Antibody Fv variants against Eubacterium ThiS

The surface covered by this antibody Fv on ThiS, a thiamine biosynthesis protein from Eubacterium, ran across several strands and their neighbouring loops and out to the C-terminal tail. All structures and outcomes were computed rather than measured, so every effect on binding is a prediction.

Target sequence, possibly one domain of the protein: MITIIDPFGNQIQLDFYQGMTTNQALEKAQVIFDRLDIVLMNQERIIPPPFETEVEDKSTIRVLRIVSGG

Starting Fv: VH: EVQLVQSGAEVKKPGSSVKVSCKASGGIFSNSPISWVRQAPGQGLEWMGVILVLYNIANYAQKFQGRVTITADESTSTAYMELSSLRSEDTAVYYCARLIIGEDDPEYWGQGTLVTVSS VL: NFMLTQPHSVSESPGKTVTISCTRSSGDIGFGVVQWYQQRPGSAPTTVIYEDSKRASGVPDRFSGSIDSSSNSASLTISGLKTEDEADYYCQSLDALRLIYVFGGGTKLTVL

Folding the sequences together gives this model.
Amino acid sequence: MITIIDPFGNQIQLDFYQGMTTNQALEKAQVIFDRLDIVLMNQERIIPPPFETEVEDKSTIRVLRIVSGG
Amino acid sequence: EVQLVQSGAEVKKPGSSVKVSCKASGGIFSNSPISWVRQAPGQGLEWMGVILVLYNIANYAQKFQGRVTITADESTSTAYMELSSLRSEDTAVYYCARLIIGEDDPEYWGQGTLVTVSS
Amino acid sequence: NFMLTQPHSVSESPGKTVTISCTRSSGDIGFGVVQWYQQRPGSAPTTVIYEDSKRASGVPDRFSGSIDSSSNSASLTISGLKTEDEADYYCQSLDALRLIYVFGGGTKLTVL
Repeated sequence: MITIIDPFGNQIQLDFYQGMTTNQALEKAQVIFDRLDIVLMNQERIIPPPFETEVEDKSTIRVLRIVSGG
Repeated sequence: EVQLVQSGAEVKKPGSSVKVSCKASGGIFSNSPISWVRQAPGQGLEWMGVILVLYNIANYAQKFQGRVTITADESTSTAYMELSSLRSEDTAVYYCARLIIGEDDPEYWGQGTLVTVSS
Repeated sequence: NFMLTQPHSVSESPGKTVTISCTRSSGDIGFGVVQWYQQRPGSAPTTVIYEDSKRASGVPDRFSGSIDSSSNSASLTISGLKTEDEADYYCQSLDALRLIYVFGGGTKLTVL
């Protein structure tokens, strides 16, 4: 089980399988990126395009909008 | 209102390290990415790296990977940039800055810190 | 992974309009988020344009920013030029997905 948090704070749960990539997870969750978005794994790692980094079971993938202020 | 105030000028020898501070005052420190940008005499602006203070995650320009470390201390609202293995080519003014801003963000750049590397 | 190219210098008379270009070497200019900075001699840079075309607080509306996909470039336009506009101008693009910032080489604006 992995958790996707989109830029609006919605949580999407996905079933984990071995070899699942970050891109596959984001596609399954139907996340749409903005030009000011960044992808974080477990609130500590930036995952860069093309998002081929493999996810680990029980991971959290957050799509974070990077702006100053509201 | 938020201001970025940097530590004073430094004179360093080749092979040493320098650590420049950048104190944010009058605002919420952790909400903004803090970048470090340098400018050698007569040259343009060169981005060195950024810290996402809220997550304590730094990212660096490829040129500086392995020589630069950017950190933050939320308790003092201060970011730091440390550059190691200094060379004469590292002589520059070093700025901390918010390179992504919101509509009502004041004070986008620190005043700069001159670091001179000479024997 | 990309460069931003600006003219080295531009000059124009007071009251006229100048445009400073910022051309991206690879990838679409629209994939990044563009800022413009003004720097006077001996001073720190200040932000004039953010998010492609938004003016920073306190910046006169004679400063404007734009994106042109066909030339793969951003532009800073300053109308009604004043002598105080004489400065160096830098474009900067943010590739947010990689968390990488790129500066153009800078343009010296002379107001004659």

Binder residues carry H: for the heavy chain or L: for the light chain, and target residues have no prefix. Numbering is sequential along each chain and follows no antibody scheme. Each round began from the baseline, the best design up to that point.

In round 1, L:A96L in CDR-L3 made the Fv a worse predicted binder. The alanine had rested against L36 and I66, whereas the leucine variant could not be placed on the target with confidence. The larger side chain may have been hard to accommodate in this version of the Fv, though no contacts were available to confirm that. The starting design remained the baseline.

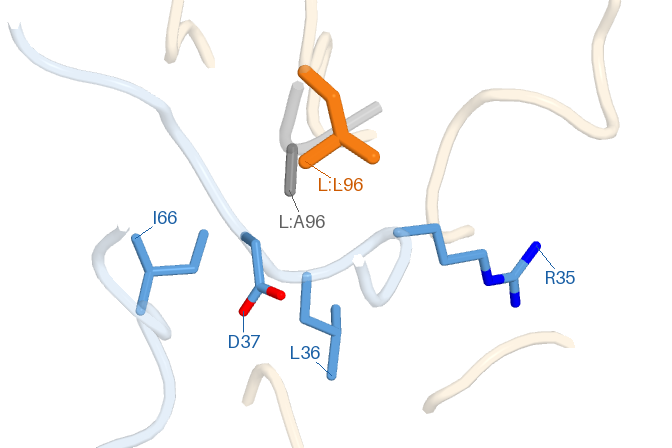
L:A96L near R35, L36, D37 and I66, with the old side chain in gray, the new one in orange and target residues in blue. Each close-up shows one of several predicted models, with close polar atoms joined by dashes; a bond that most other predictions lack is treated as absent in the text.

Round 2 gave reason to expect that H:I57E in CDR-H2 would make binding far weaker. The isoleucine had lain against L40, E44 and I46, and with glutamate no reliable pose emerged. A carboxylate probably suited neither the two hydrophobic side chains nor the like charge of E44. The change was dropped.

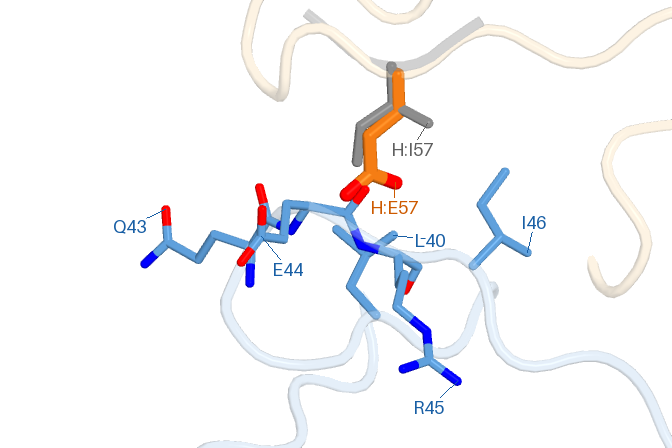
H:I57E laid onto the earlier design's pose, beside L40, E44 and I46.

In round 3, the variant with H:Y55F, L:F31D and L:D95V ranked above the baseline for predicted binding. Without its hydroxyl, the CDR-H2 ring kept L40, Q43 and L64 and added R62. In CDR-L1, L:F31 had only grazed R35, and the aspartate made no lasting contact. Neither residue at L:95 engaged the target steadily, and L:R98 lost its packing against P49. Phenylalanine may have better suited the nonpolar patch around L40, but no change was tested alone. All three entered the baseline.

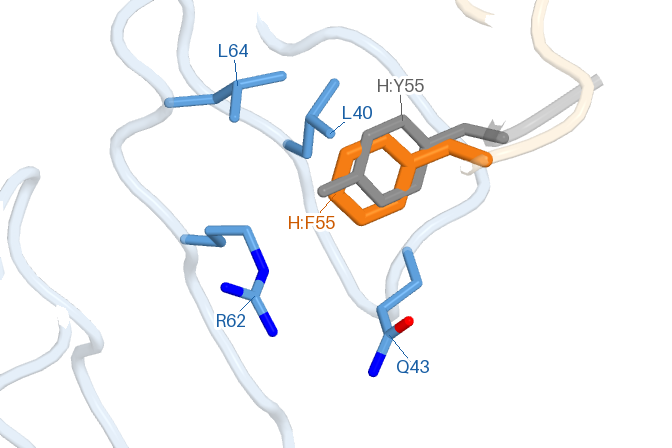
H:Y55F among L40, Q43, R62 and L64.

Round 4 predicted that, should H:I100L and L:L94Y be adopted, the target would be held more weakly. Both original residues, in CDR-H3 and CDR-L3, had brushed L36, and both replacements settled against I66. The added contact did not explain the decline, although crowding around I66 was one possibility. Neither change was kept.

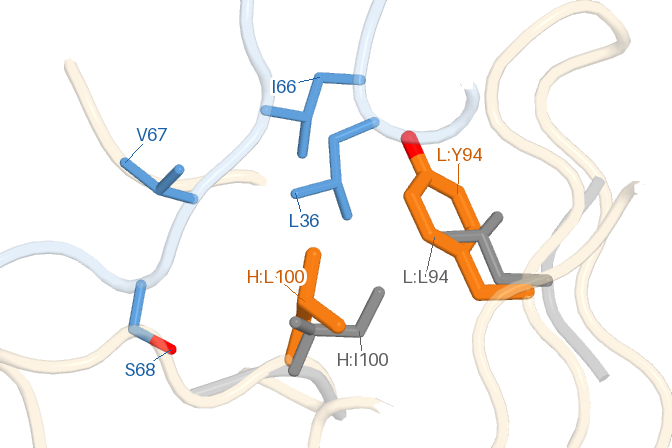
H:I100L and L:L94Y with L36, I66, V67 and S68.

When L:L99V was applied in round 5, computed binding went down. Valine at this CDR-L3 position met I38 and I46 just as leucine had, and L:L97 gained F33. The contacts thus showed no obvious loss, though the shorter, branched valine may have filled the space less snugly. Leucine stayed.

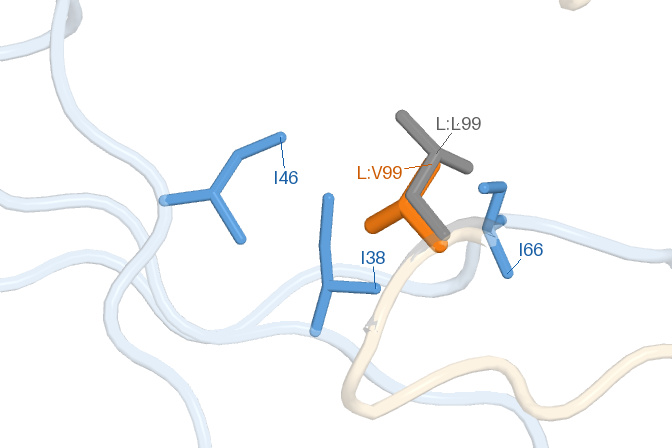
L:L99V beside I38, I46 and I66.

With H:P33L and L:A96L in round 6, predicted binding improved. L:A96 had contacted only L36 in this baseline, while leucine reached L36, I38, I66 and V67. In CDR-H1, proline and leucine alike only skimmed I66. The pose shifted: H:L52 met L64, H:I101 met I66, and H:G102 formed a backbone-to-backbone hydrogen bond with I66. In exchange, H:I57 left L40 and L:V33 drew back from R35 and L36.

Fuller burial of the hydrophobic patch was a plausible reason for the gain. Yet the same leucine had fared worse in round 1, so any benefit from it apparently depended on H:P33L, the round 3 changes or the shifted pose. Both changes were carried forward.

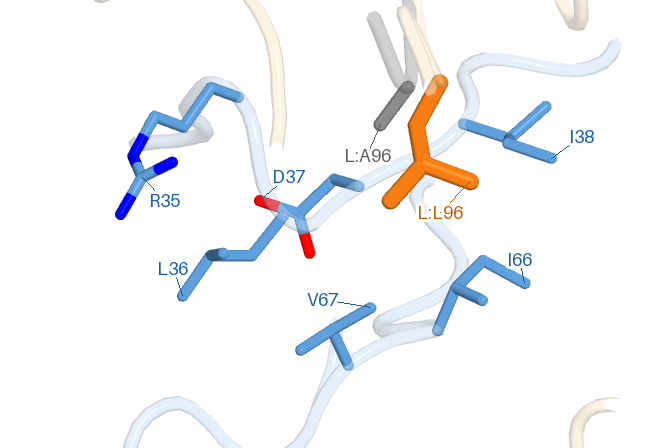
L:A96L among L36, I38, I66 and V67.

In round 7, H:D104E, L:E51D and L:L96F together left the Fv binding about the same in the prediction. H:E104 in CDR-H3 stayed at the fringe, near S68 and G69. In CDR-L2, L:E51 had leaned on V67 and hydrogen-bonded to the G69 backbone, but the shorter aspartate scarcely reached V67. L:F96 kept L36, I66 and V67 without I38. Elsewhere, the H:G102 backbone gained a hydrogen bond to S68 and L:L97 lost F51. Gains and losses may have cancelled, and the baseline stood.

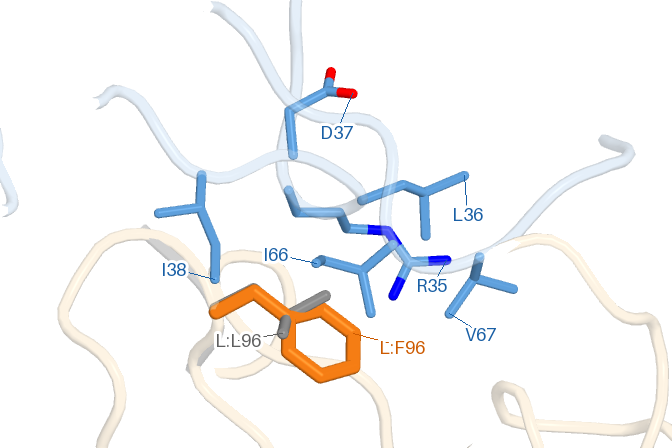
L:L96F with L36, I38, I66 and V67.

From round 8, there was reason to expect far weaker binding with L:V33D. This CDR-L1 valine had made only light contact with R35 and L36, yet the aspartate variant had no dependable pose. Despite the nearby arginine, the position may have been too sheltered from water to tolerate a charge. Valine was retained.

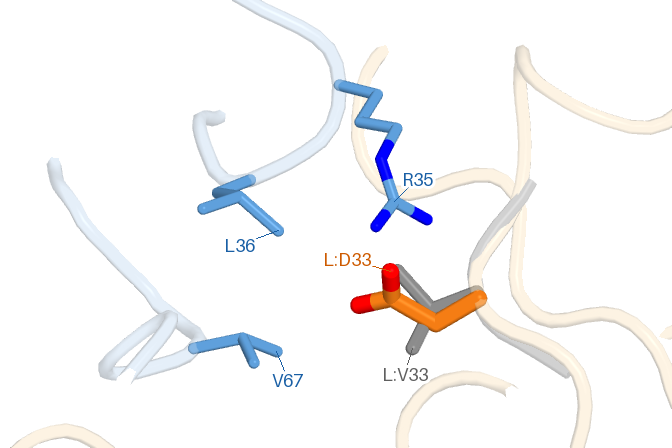
L:V33D laid onto the earlier design's pose, near R35, L36 and V67.

Benchmarked against the baseline in round 9, the variant with H:D104H and L:R98Y ranked about equally for predicted binding. Histidine hydrogen-bonded to S68, which the aspartate had hardly reached. In CDR-L3, tyrosine lay against P48 and P49 but gave up the arginine's hydrogen bond to the P49 backbone. L:L96 also lost I38, and L:L97 lost F51. This looked like an even trade, and neither change was taken up.

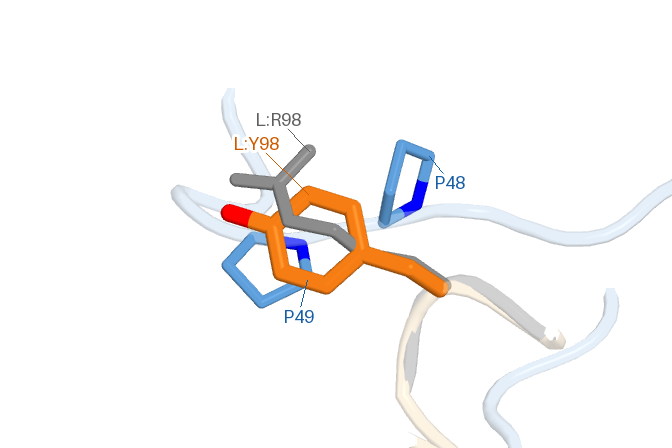
L:R98Y beside P48 and P49.

Round 10 indicated that, were H:F55G, H:I101L and L:E51M adopted, the modelled hold on the target would be far weaker. Glycine removed the ring that had covered L40, Q43, R62 and L64, leaving faint contact with Q43 and E44. H:L101 still met I66, and L:M51 lay against L36 and V67 without the hydrogen bond to G69. H:G102 gained hydrogen bonds to R65 and S68, while packing was lost between L:L96 and V67 and between L:R98 and P49. The missing ring seemed the likeliest cause, though it was not isolated. The baseline was unchanged.

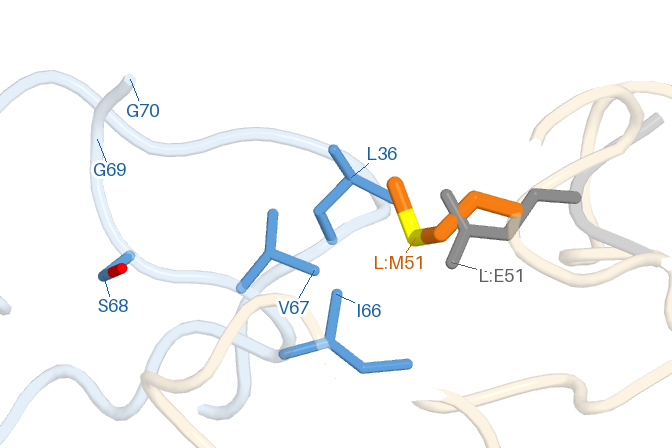
L:E51M near L36, V67 and G69.

When L:L96F was applied alone in round 11, predicted binding went up. Phenylalanine held L36, I66 and V67 but not I38, and L:L97 lost F51, so the contacts alone did not account for the gain. The broad ring may have fitted this hydrophobic patch more closely. The result also suggested that the other two changes of round 7 had offset a benefit, perhaps through the shortening of L:E51. L:F96 joined the baseline.

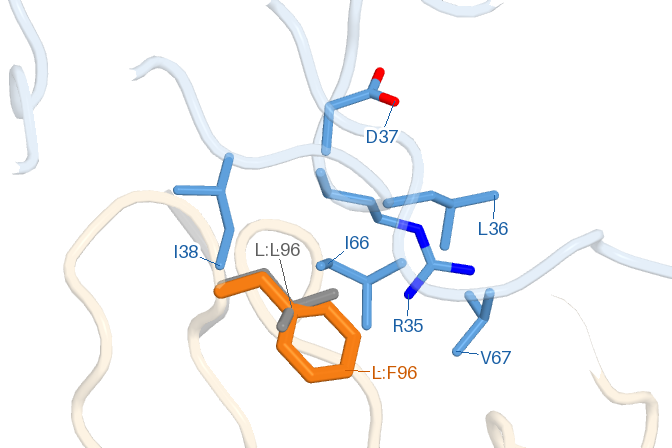
L:L96F beside L36, I38, I66 and V67.

With L:D52N and L:R98A in round 12, computed binding weakened greatly. L:D52 in CDR-L2 had formed a salt bridge with R35, and L:R98 had rested on P49 while hydrogen-bonding to its backbone. The variant could not be positioned reliably. Neutral asparagine cannot form that salt bridge and alanine lacks arginine's reach, so either loss may have contributed. Both changes were discarded.

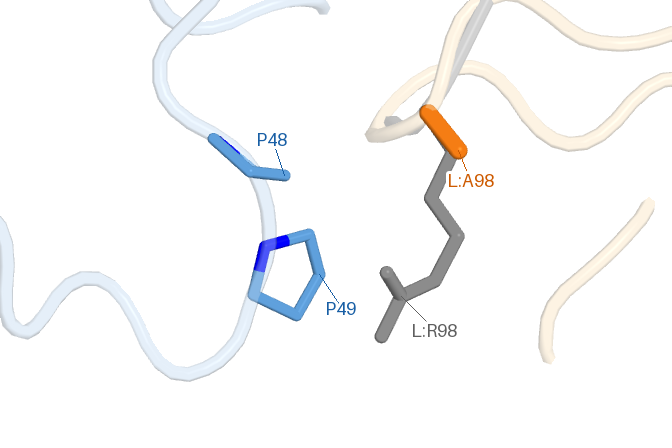
L:R98A laid onto the earlier design's pose, next to P48 and P49.

In round 13, H:F55V and L:V33A made the Fv a far worse predicted binder. H:V55 kept L40 and Q43 but fell short of R62. L:A33 grazed R35 and L36 as the valine had, and L:R98 lost its packing against P49. As in round 10, a large drop accompanied removal of the H:55 ring, though trimming L:V33 could also have mattered. The baseline stayed.

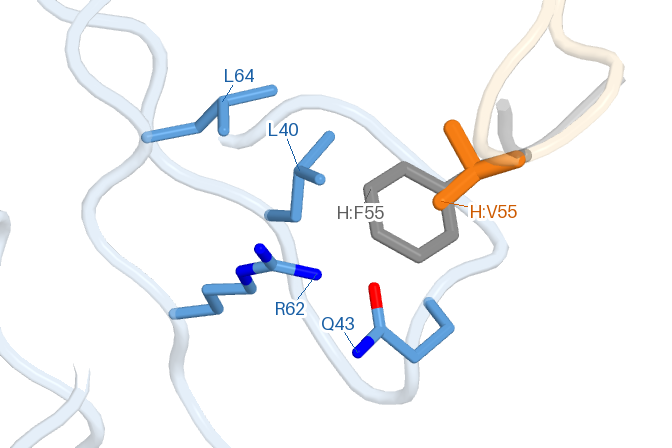
H:F55V with L40, Q43, R62 and L64.

Round 14 gave reason to expect weaker binding from H:I101D and L:D31L. H:D101 still contacted I66 and added a hydrogen bond to the V67 backbone, while L:31 remained marginal to R35. CDR-H3 paired differently with the tail: the H:G102 backbone bond moved from I66 to V67, and H:E103 formed one with G69. H:F55 gained L64, but L:E51 and L:F96 both lost V67. The new polar contacts probably did not repay the lost packing and a charge beside I66. Neither change was kept.

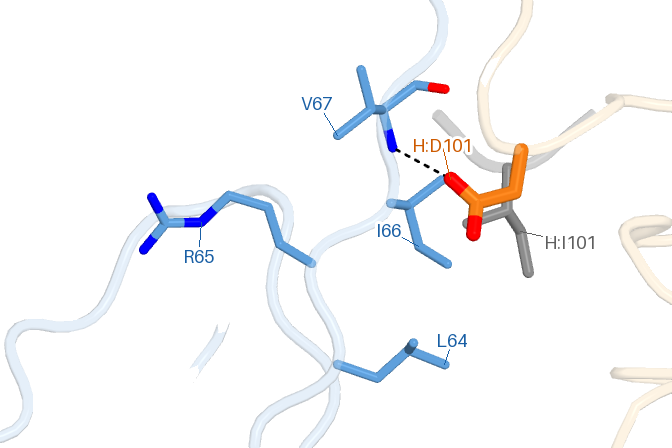
H:I101D along L64, R65, I66 and V67.

Set against the baseline in round 15, the variant with H:G102L and L:F96D ranked far lower for predicted binding. H:L102 preserved the backbone bond with I66 and added contact with R65. L:D96 only brushed L36, where the ring had covered L36, I66 and V67, and L:E51 also lost V67. New contacts from L:G30 to R35, L:V33 to L36 and L:L99 to I38 did not compensate. A charge facing the hydrophobic patch was the likelier cause, although the glycine's flexibility may also have counted. The pair was dropped.

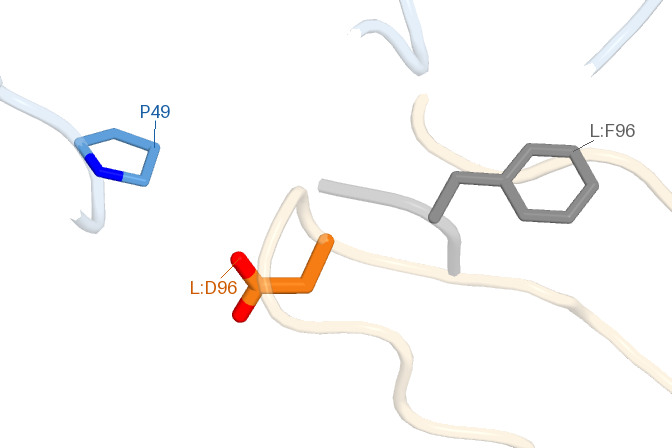
L:F96D with the old binder laid onto the new pose and P49 drawn.

Round 16 predicted that, should H:I57V, L:F96M and L:L97I be adopted, the target would be held far more weakly. H:V57 kept E44 and I46 and added L40, while L:M96 exchanged V67 for I38. L:I97 kept P49 but left F33 and R35 for I38, F51 and a backbone bond with D37. H:F55 gained L64 and H:N59 gained I46, but H:L33 lost I66, L:E51 lost V67, and the H:G102 bond again moved to V67. A disturbed grip on I66 and V67 may have been responsible, as in round 14, but no single change could be blamed. None was kept.

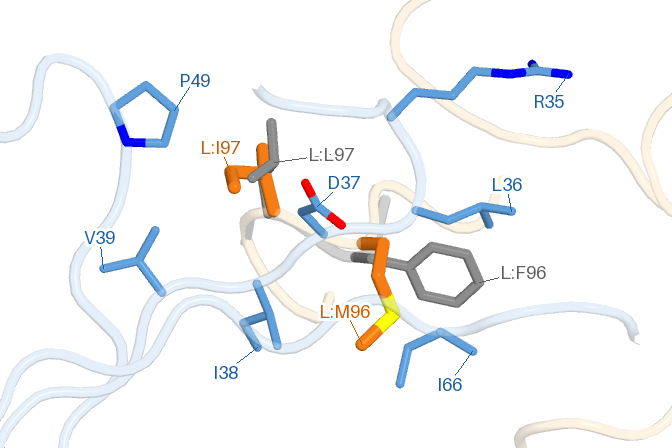
L:L97I and L:F96M among R35, L36, D37, I38, P49 and I66.

The best design overall was that of round 11, which ranked far above the start for predicted binding and had a confidently modelled interface. It differed from the start by H:P33L, H:Y55F, L:F31D, L:D95V and L:A96F.

Final Fv: VH: EVQLVQSGAEVKKPGSSVKVSCKASGGIFSNSLISWVRQAPGQGLEWMGVILVLFNIANYAQKFQGRVTITADESTSTAYMELSSLRSEDTAVYYCARLIIGEDDPEYWGQGTLVTVSS VL: NFMLTQPHSVSESPGKTVTISCTRSSGDIGDGVVQWYQQRPGSAPTTVIYEDSKRASGVPDRFSGSIDSSSNSASLTISGLKTEDEADYYCQSLVFLRLIYVFGGGTKLTVL

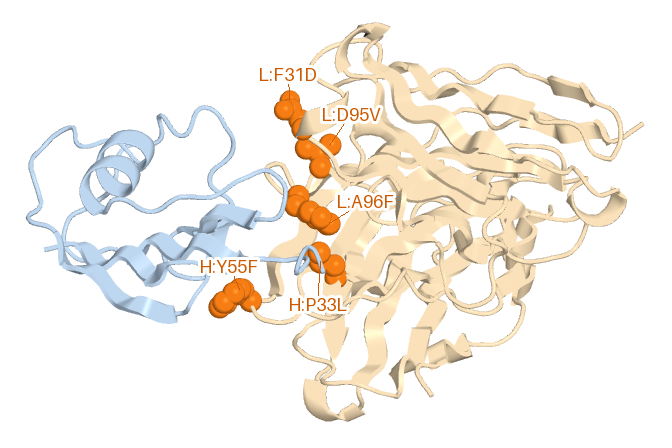
The whole final complex, with the target in pale blue, the binder in pale orange and side chains that differ from the start as orange spheres.

Taken together, the predictions favored hydrophobic cover of two target patches. On L36, I66 and V67, phenylalanine did best at L:96 in the later baseline, supported by H:L33, H:I101, the long side chain of L:E51 and the backbone bond from H:G102 to I66. Around L40, I46 and L64, they favored an aromatic ring at H:55 and large aliphatic side chains at H:52, H:57 and L:99. The preferred design also held R35 through the L:D52 salt bridge and the L:G32 backbone, and P49 through L:L97 and L:R98.

The predictions argued against acidic residues at H:57 and L:33 and against shortening L:L99. On the less direct evidence of combined changes, they also disfavored acids at L:96 and H:101, a small residue at H:55, and giving up L:D52 and L:R98 together. Extra contacts were no guarantee of better predicted binding, particularly when they came at the expense of packing around V67.